# Editing a nanobody against glycine cleavage system protein H

Target, Enterococcus glycine cleavage system protein H: MKKIVFKETEHFWILFNGKEYVVGLTKLSQQALKTATHLELPKELQAFQQGEPLIECNFNQTVSKFVSPLTGVISSINEKINQDMQVLHTEDELDAWVLAFKDVEQDEFIAL

Starting nanobody binder, numbered sequentially: EVQLVESGGGLVQAGGSLRLSCVASGIFLNFKLAAWYRQPPGNERDWVATILSDLTYYADSVKGRFTVSRDNAKNTLYLQMNSLEPEDTATYYCWDIRRDIWGQGTLVTVSS

Predicted starting complex, target first:
Amino acid sequence: MKKIVFKETEHFWILFNGKEYVVGLTKLSQQALKTATHLELPKELQAFQQGEPLIECNFNQTVSKFVSPLTGVISSINEKINQDMQVLHTEDELDAWVLAFKDVEQDEFIAL
Amino acid sequence: EVQLVESGGGLVQAGGSLRLSCVASGIFLNFKLAAWYRQPPGNERDWVATILSDLTYYADSVKGRFTVSRDNAKNTLYLQMNSLEPEDTATYYCWDIRRDIWGQGTLVTVSS
Repeated sequence: MKKIVFKETEHFWILFNGKEYVVGLTKLSQQALKTATHLELPKELQAFQQGEPLIECNFNQTVSKFVSPLTGVISSINEKINQDMQVLHTEDELDAWVLAFKDVEQDEFIAL
Repeated sequence: EVQLVESGGGLVQAGGSLRLSCVASGIFLNFKLAAWYRQPPGNERDWVATILSDLTYYADSVKGRFTVSRDNAKNTLYLQMNSLEPEDTATYYCWDIRRDIWGQGTLVTVSS
């Protein structure tokens, strides 16, 4: 039996859908991106460790980064973000998905 | 007090179709993150389908035959079940994952 698990951290919400871990932005993260000019997203099949820089956020004069909440491999990306960052500014934070992971270190997800 | 009420269950011949509904009472839920589970007689509750925003996920046993959807105007979650098999016989439950609220179930019986 596959178990569906939803968790929310300060910057991300994460849904395990039985196969992949879908990651999206909390309202707090969306507020932080109000003045961002560009997001640099990872690519499919790129691997990350928990705490490693995942998403680079560009502002006019500065750069900041969201760090990876999980150790795993990128399985999909919301490609609409590359064309229009406004897709990340949503009334319900569950509409602001960014990417998904596979091959995740499950103990890290459990511990969140 | 919020309750989820499933309906649309019944007796159907193999190869037939049914549409299950799950209506929320008490408050508007919009079903942004919800699932259908089923419990075959004498067995554990099994995952069937999940909806997250505009994304849907299905158990392998139902993929291509079942479709989960919602109608926010009617505060209703649906499960369209096509090409039903005797193995689909179960009590079907809806679950609002974010609020951790389960319905009481609707029985589906598929006869040969």

All structures and changes in binding here are computed, not measured.

## Mutant 1

Would you expect L to I at position 52 and L to Y at 55 to destabilise the complex? In CDR2, the binder's L52 rests on target W13, L15, V22 and L94, and its L55 on target W97.

Result: Yes, the complex is likely destabilised, so the start remains the working design. Y55 adds a hydrogen bond to target W97, but I52 loses target V22. Isoleucine's earlier branching may fit this hydrophobic patch less well.

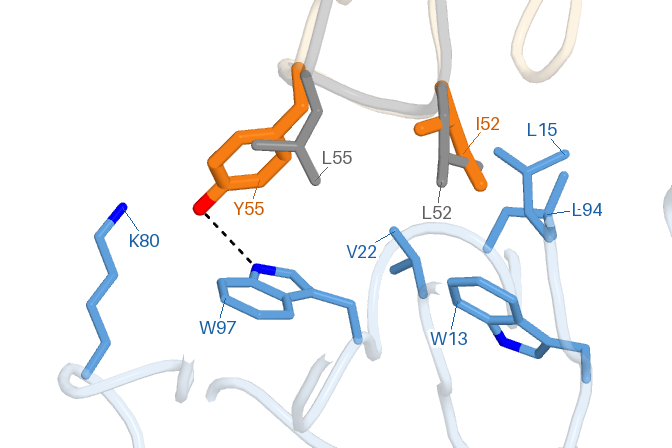
Edits at 52 and 55 near target W13, L15, V22 and W97, with old side chains gray, new ones orange and target residues blue. Here and below, any dashes link polar atoms that lie close in one sampled model; the description keeps to bonds found in a majority of the models.

## Mutant 2

Are T to P at position 50, L to F at 52 and Y to F at 57 predicted to make a weaker binder? T50 grazes target I4, L52 occupies the hydrophobic patch, and Y57 lies against target N17.

Result: Yes, a far weaker one is predicted, with no reliable pose. Proline may distort CDR2, or phenylalanine may overfill the patch.

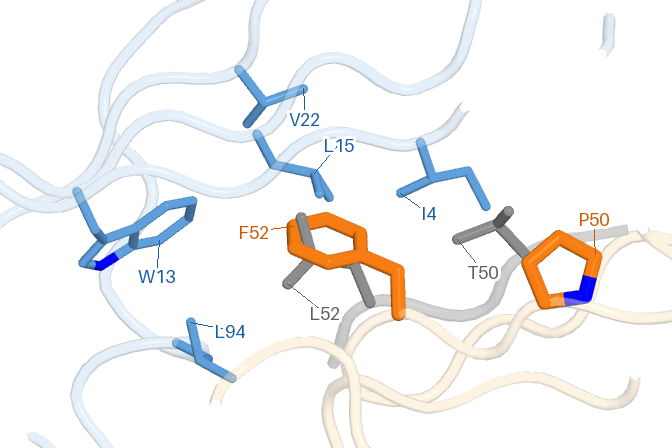
Edits at 50 and 52 beside target I4, W13, L15 and L94.

## Mutant 3

Is a mutant with N to D at position 30, L to F at 55, Y to I at 57 and R to K at 98 predicted to bind better or worse? N30 brushes target D92, while L55 and Y57 meet target W97 and N17. In CDR3, R98 forms a salt bridge with target D92 and leans on target L94.

Result: Far worse, by prediction. I57 reaches target N17, K19 and E20, but F55 and K98 make only glancing contact, and D30 puts negative charge near target D92. The loosened contacts may share the blame.

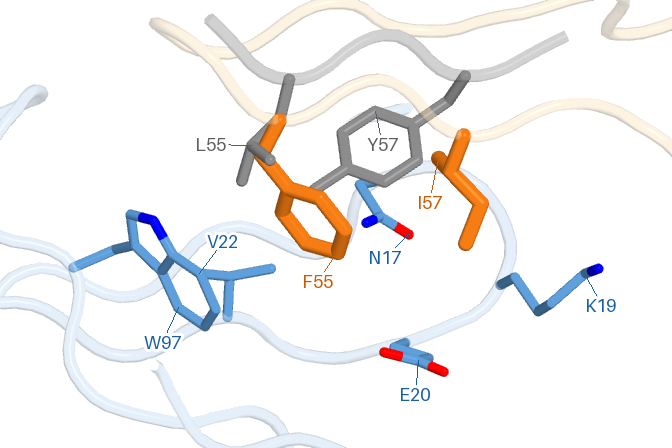
Edits at 55 and 57 beside target N17, K19, E20 and W97.

## Mutant 4

Do W to Q at position 95 and I to V at 97 compromise predicted binding? Both CDR3 residues skim target I4, and I97 also skims target F6.

Result: No, predicted binding improves, and this becomes the working design. Q95 makes no lasting contact, V97 settles against target I4, and framework Y37 hydrogen-bonds to that residue's backbone. Binder R98 trades target D92 and L94 for F6 and a salt bridge with E8. Smaller side chains may let this edge sit closer.

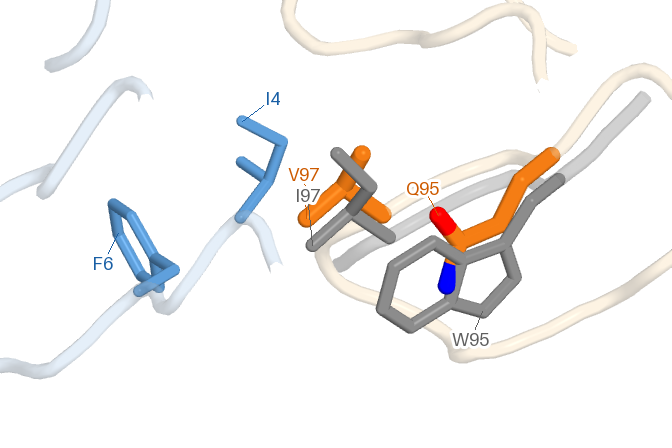
Edits at 95 and 97 beside target I4 and F6.

## Mutant 5

Would you expect K to V at position 32, L to R at 52, Y to G at 57 and V to W at 97 to destabilise the complex? In CDR1, K32 contacts target D92 and L94 and forms a salt bridge with D95. L52 occupies the hydrophobic patch, Y57 meets target N17, and V97 meets target I4.

Result: Yes, it is likely destabilised severely, and no credible pose emerges. Removing a salt-bridging lysine and pushing charge into a hydrophobic patch are both plausible causes.

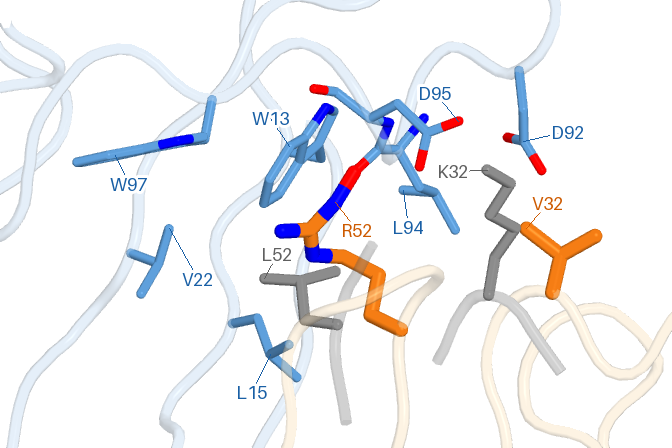
Edits at 32 and 52 near target W13, L15, D92 and D95.

## Mutant 6

Are N to D at position 30, D to E at 54 and Y to W at 57 expected to make a weaker binder? N30 now hydrogen-bonds to target D92, D54 has no steady partner, and Y57 touches target N17.

Result: Not weaker but stronger, by prediction, so all three edits enter the working design. W57 covers target N17 and V22, and framework W47 gains target N17, G18 and K19. The larger ring is a plausible contributor, since E54 stays unengaged and D30 faces the like charge of target D92.

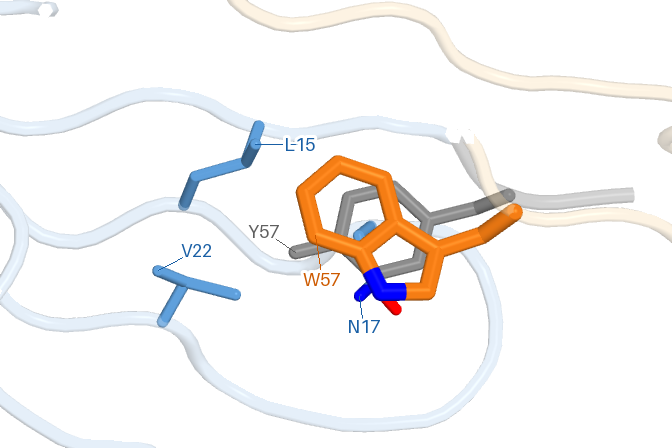
Y to W at position 57 beside target L15, N17 and V22.

## Mutant 7

Would a mutant with L to M at position 52, W to F at 57 and V to F at 97 be predicted to bind better or worse? L52 touches target W13, L15 and L94, W57 covers target N17 and V22, and V97 meets target I4.

Result: Far worse than the working design, by prediction. M52 adds target V22, F57 adds target E20, and F97 adds target F6. Binder L33 loses target F6 and binder W47 loses target I4, so the bulkier F97 may be displacing its neighbours.

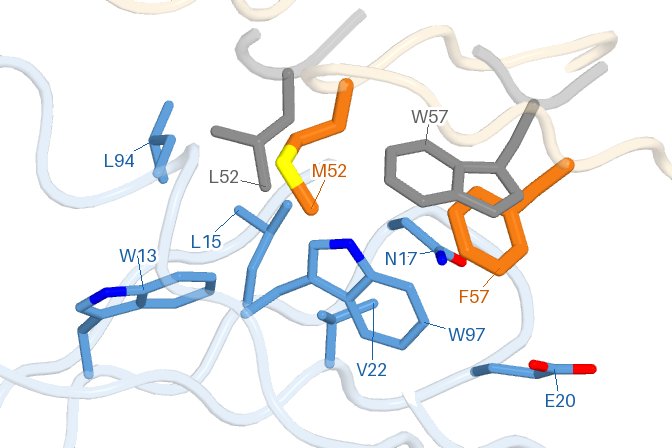
Edits at 52 and 57 near target W13, L15, N17 and V22.

## Mutant 8

Do L to F at position 55, W to Y at 57, Y to W at 58 and R to V at 98 compromise modelled binding? L55 meets target W97, and W57 target N17 and V22. Y58's backbone hydrogen-bonds to target K19, while R98 lies on target F6 and L94.

Result: No, predicted binding about matches the working design, which stays. F55 keeps target W97, Y57 keeps target N17, and V98 keeps target F6. The bond at 58 survives, probably because it uses the backbone.

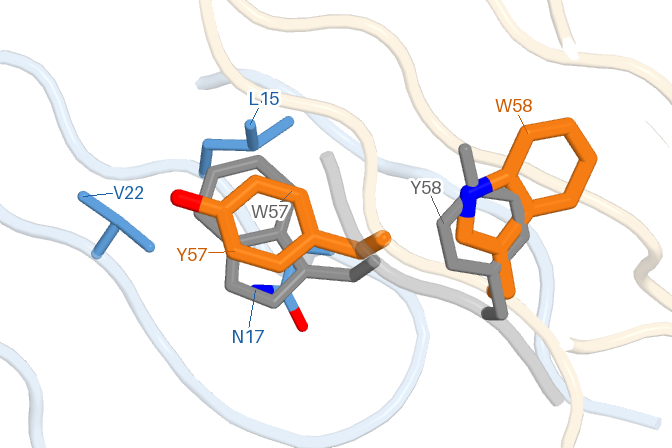
Edits at 57 and 58 near target L15, N17 and V22.

## Mutant 9

Would you expect K to H at position 32, T to Q at 50 and L to Y at 52 to destabilise the complex? K32 pairs with target D95, T50 hydrogen-bonds to the backbone of target N17, and L52 occupies the hydrophobic patch.

Result: Yes, a large loss of stability is likely, with no dependable pose. Mostly neutral histidine is a poor substitute in a salt bridge, and the larger residues at 50 and 52 may crowd the interface.

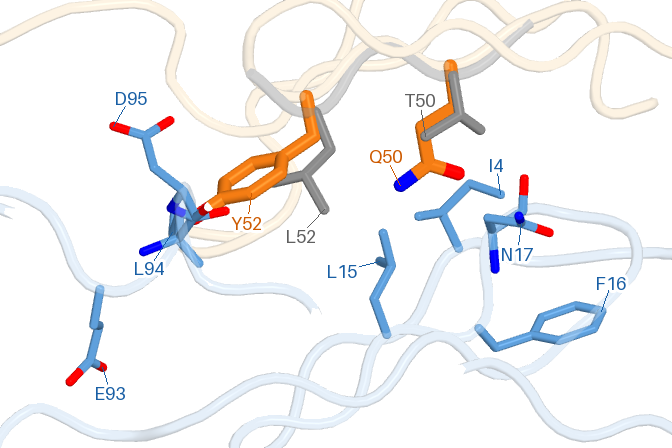
Edits at 50 and 52, overlaid on the earlier design's pose, near target L15, N17 and L94.

## Mutant 10

Are V to I at position 97 and R to K at 99 predicted to make a weaker binder? V97 rests on target I4, and R99 has no steady partner.

Result: Not weaker, just about equivalent in the prediction, and neither edit is kept. I97 still meets target I4 and K99 stays free, so these conservative swaps appear to change little.

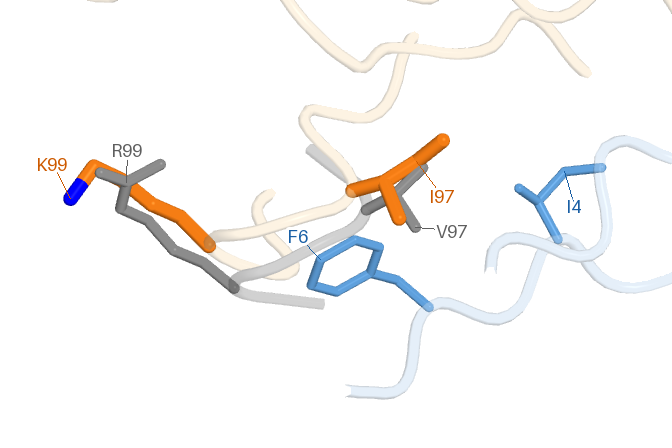
Edits at 97 and 99 near target I4 and F6.

## Mutant 11

Is a mutant with L to V at position 55, A to T at 59 and R to N at 98 predicted to bind better or worse? L55 sits against target W97, A59 grazes target K19, and R98 covers target F6 and L94.

Result: Far worse, the prediction says. V55 scarcely reaches target W97, T59 and N98 make no steady contact, and binder K32's salt bridge moves from target D95 to D92. The loss may reflect reduced nonpolar contact at 55 and 98.

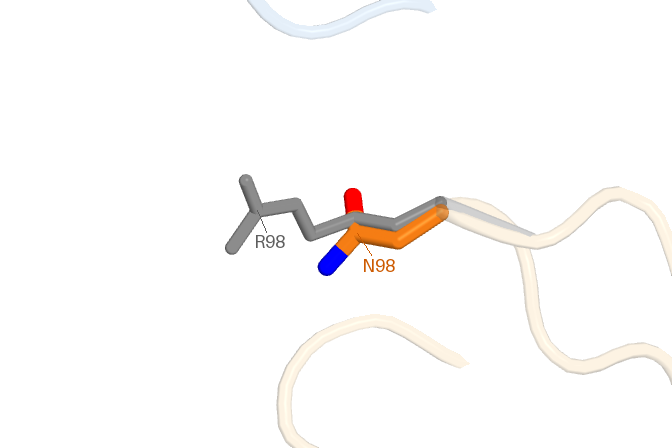
R to N at position 98, with the old binder overlaid on the new pose and no target residue close enough to draw.

## Mutant 12

Do L to S at position 33 and L to E at 55 compromise computed binding? L33, in CDR1, lies on target F6 and L15, and L55 on target W97.

Result: Yes, predicted binding suffers greatly. S33 only brushes target L15 and L94, E55 hardly meets target W97, and binder W47 loses target K2 and I4. Polar side chains probably cover these nonpolar surfaces poorly.

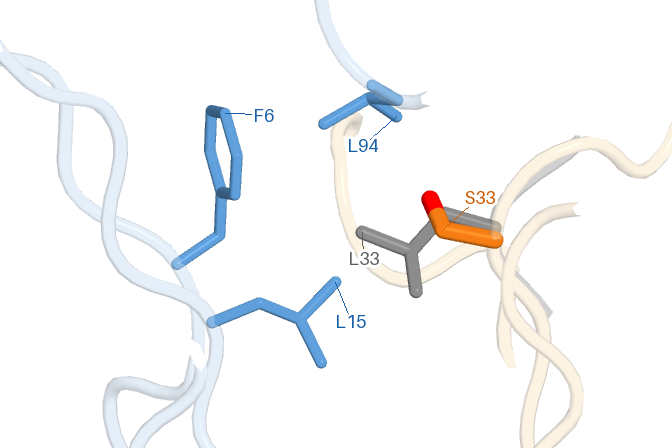
L to S at position 33 beside target F6, L15 and L94.

## Mutant 13

Would you expect W to D at position 57 and Y to Q at 58 to destabilise the complex? W57 covers target N17 and V22, and Y58's backbone bonds to target K19.

Result: Yes, it is likely much less stable. Neither new residue holds a contact, and binder W47 loses target K2, N17 and G18. Without the two rings, this flank apparently pulls away.

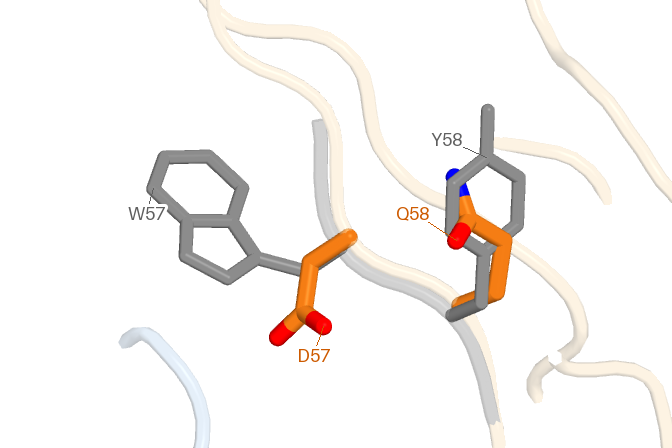
Edits at 57 and 58, with the old binder overlaid on the new pose and no target residue close enough to draw.

## Mutant 14

Are K to T at position 32 and V to D at 97 expected to make a weaker binder? K32 touches target D92 and L94 and pairs with D95, while V97 meets target I4.

Result: Yes, a much weaker one is predicted, and the pose shifts. T32 hydrogen-bonds to target D92 but cannot replace the salt bridge, D97 only grazes target I4, and binder D30 nears target D95. Losing positive charge beside acidic residues and adding negative charge beside a hydrophobic one could both hurt.

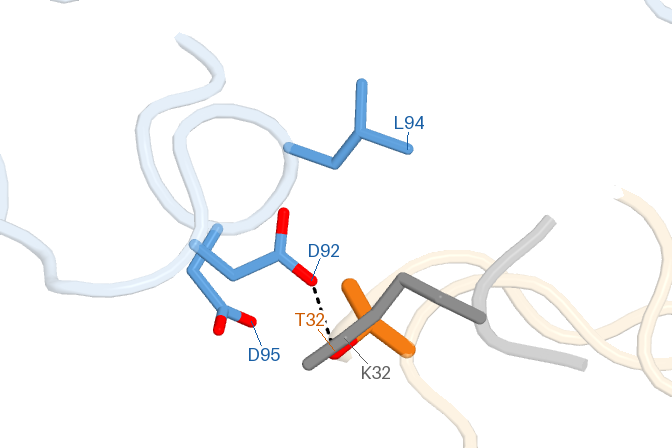
K to T at position 32 beside target D92, L94 and D95.

## Mutant 15

Would a mutant with E to D at position 54, W to Y at 57 and V to I at 97 be predicted to bind better or worse? E54 has no steady partner, W57 covers target N17 and V22, and V97 meets target I4.

Result: Far worse, by prediction. Y57 keeps both partners, D54 grazes target K80, I97 skims target I4 and F6, and binder T50 loses target N17. These modest changes do not explain so large a drop, especially as Y57 and I97 were tolerated in mutants 8 and 10.

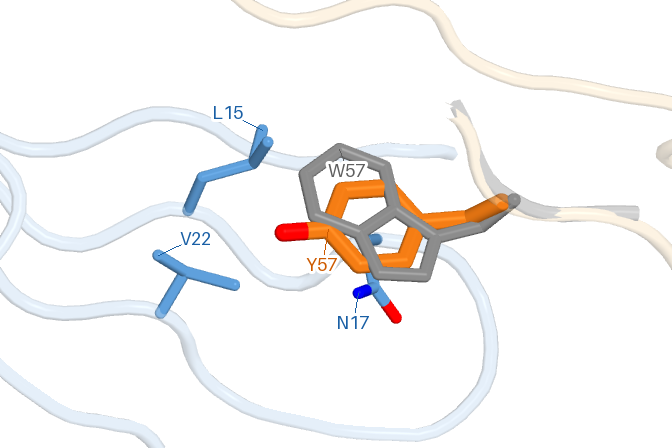
W to Y at position 57 beside target L15, N17 and V22.

## Mutant 16

Do L to Y at position 29, T to G at 50, Q to M at 95 and V to I at 97 compromise predicted binding? L29 has no steady partner, T50 touches target N17 and bonds to its backbone, Q95 grazes target I4, and V97 rests on it.

Result: No, a predicted improvement makes this the working design. Y29, G50 and M95 hold no steady contacts, and I97 keeps target I4. Binder W57 now lies on target I4, L15 and N17 and bonds to N17's backbone, while binder E54 engages target K80 and W97. Glycine may make room for the tryptophan, though no mutant isolates it.

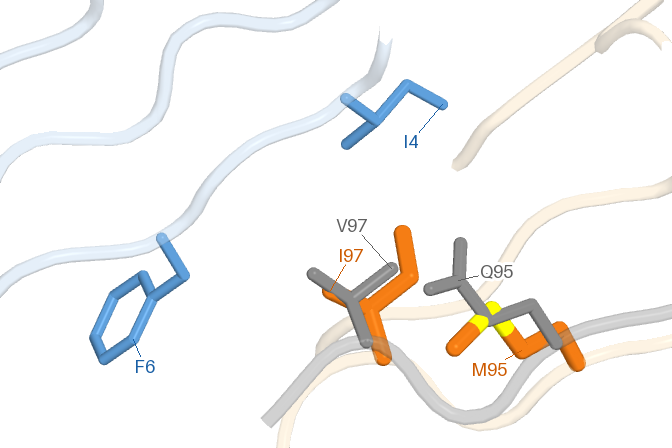
Edits at 95 and 97 beside target I4 and F6.

## Mutant 17

Would you expect D to N at position 30, G to T at 50, E to D at 54 and W to Y at 57 to destabilise the complex? D30 sits near target D92, and G50 has no partner. E54 forms a salt bridge with target K80 and a hydrogen bond with W97, while W57 spans target I4, L15 and N17.

Result: Yes, a large destabilisation is likely, so the working design stays. N30 grazes target D92, T50 grazes target I4 and L15, D54 loses both partners, and Y57 keeps only target N17. The shorter acid and smaller ring probably cost more than removing the charge repulsion gains.

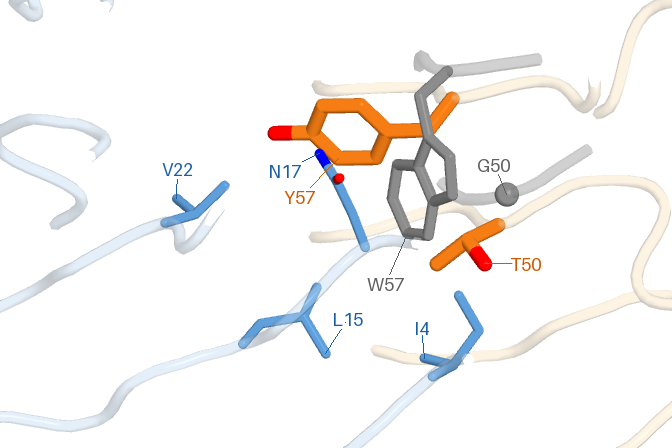
Edits at 50 and 57 beside target I4, L15, N17 and V22.

## The best design and what the target favors

Mutant 16 is the best overall and is predicted to bind far better than the start. It carries Y29, D30, G50, E54, W57 and M95, with position 97 back at isoleucine.

Final sequence: EVQLVESGGGLVQAGGSLRLSCVASGIFYDFKLAAWYRQPPGNERDWVAGILSELTWYADSVKGRFTVSRDNAKNTLYLQMNSLEPEDTATYYCMDIRRDIWGQGTLVTVSS

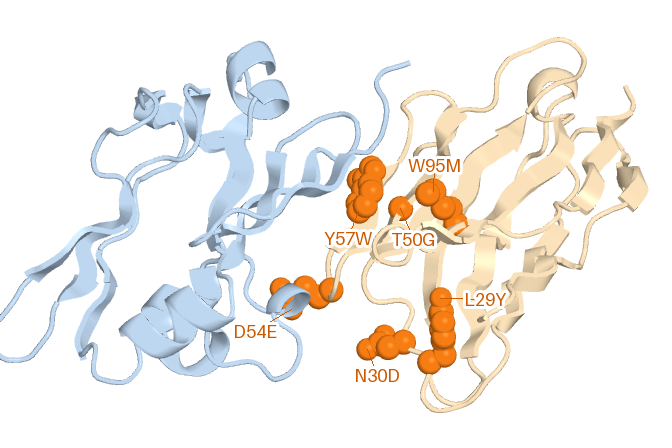
The final complex, with the target pale blue, the binder pale orange and side chains that differ from the start as orange spheres.

Because every mutant combines edits, single-position preferences are inferences. The predictions favor a hydrophobic centre: binder L52 on target W13, L15, V22 and L94, and binder L33 on target F6, L15 and L94. Target W97 suits leucine at binder position 55, with phenylalanine sometimes tolerated, and target I4 suits valine or isoleucine at binder position 97.

On one flank, they favor binder W57 with G50 beside it, and framework W47 across target I4, G18 and K19. Around the rim, they favor complementary charges: binder K32 with target D95, and binder E54 with target K80. Binder R98 pairs with target D92, although valine is tolerated there in one combination.

The predictions argue against replacing binder L52 or K32, placing polar residues at 33, 55 or 97, putting large rings at 97, and removing the ring at 57.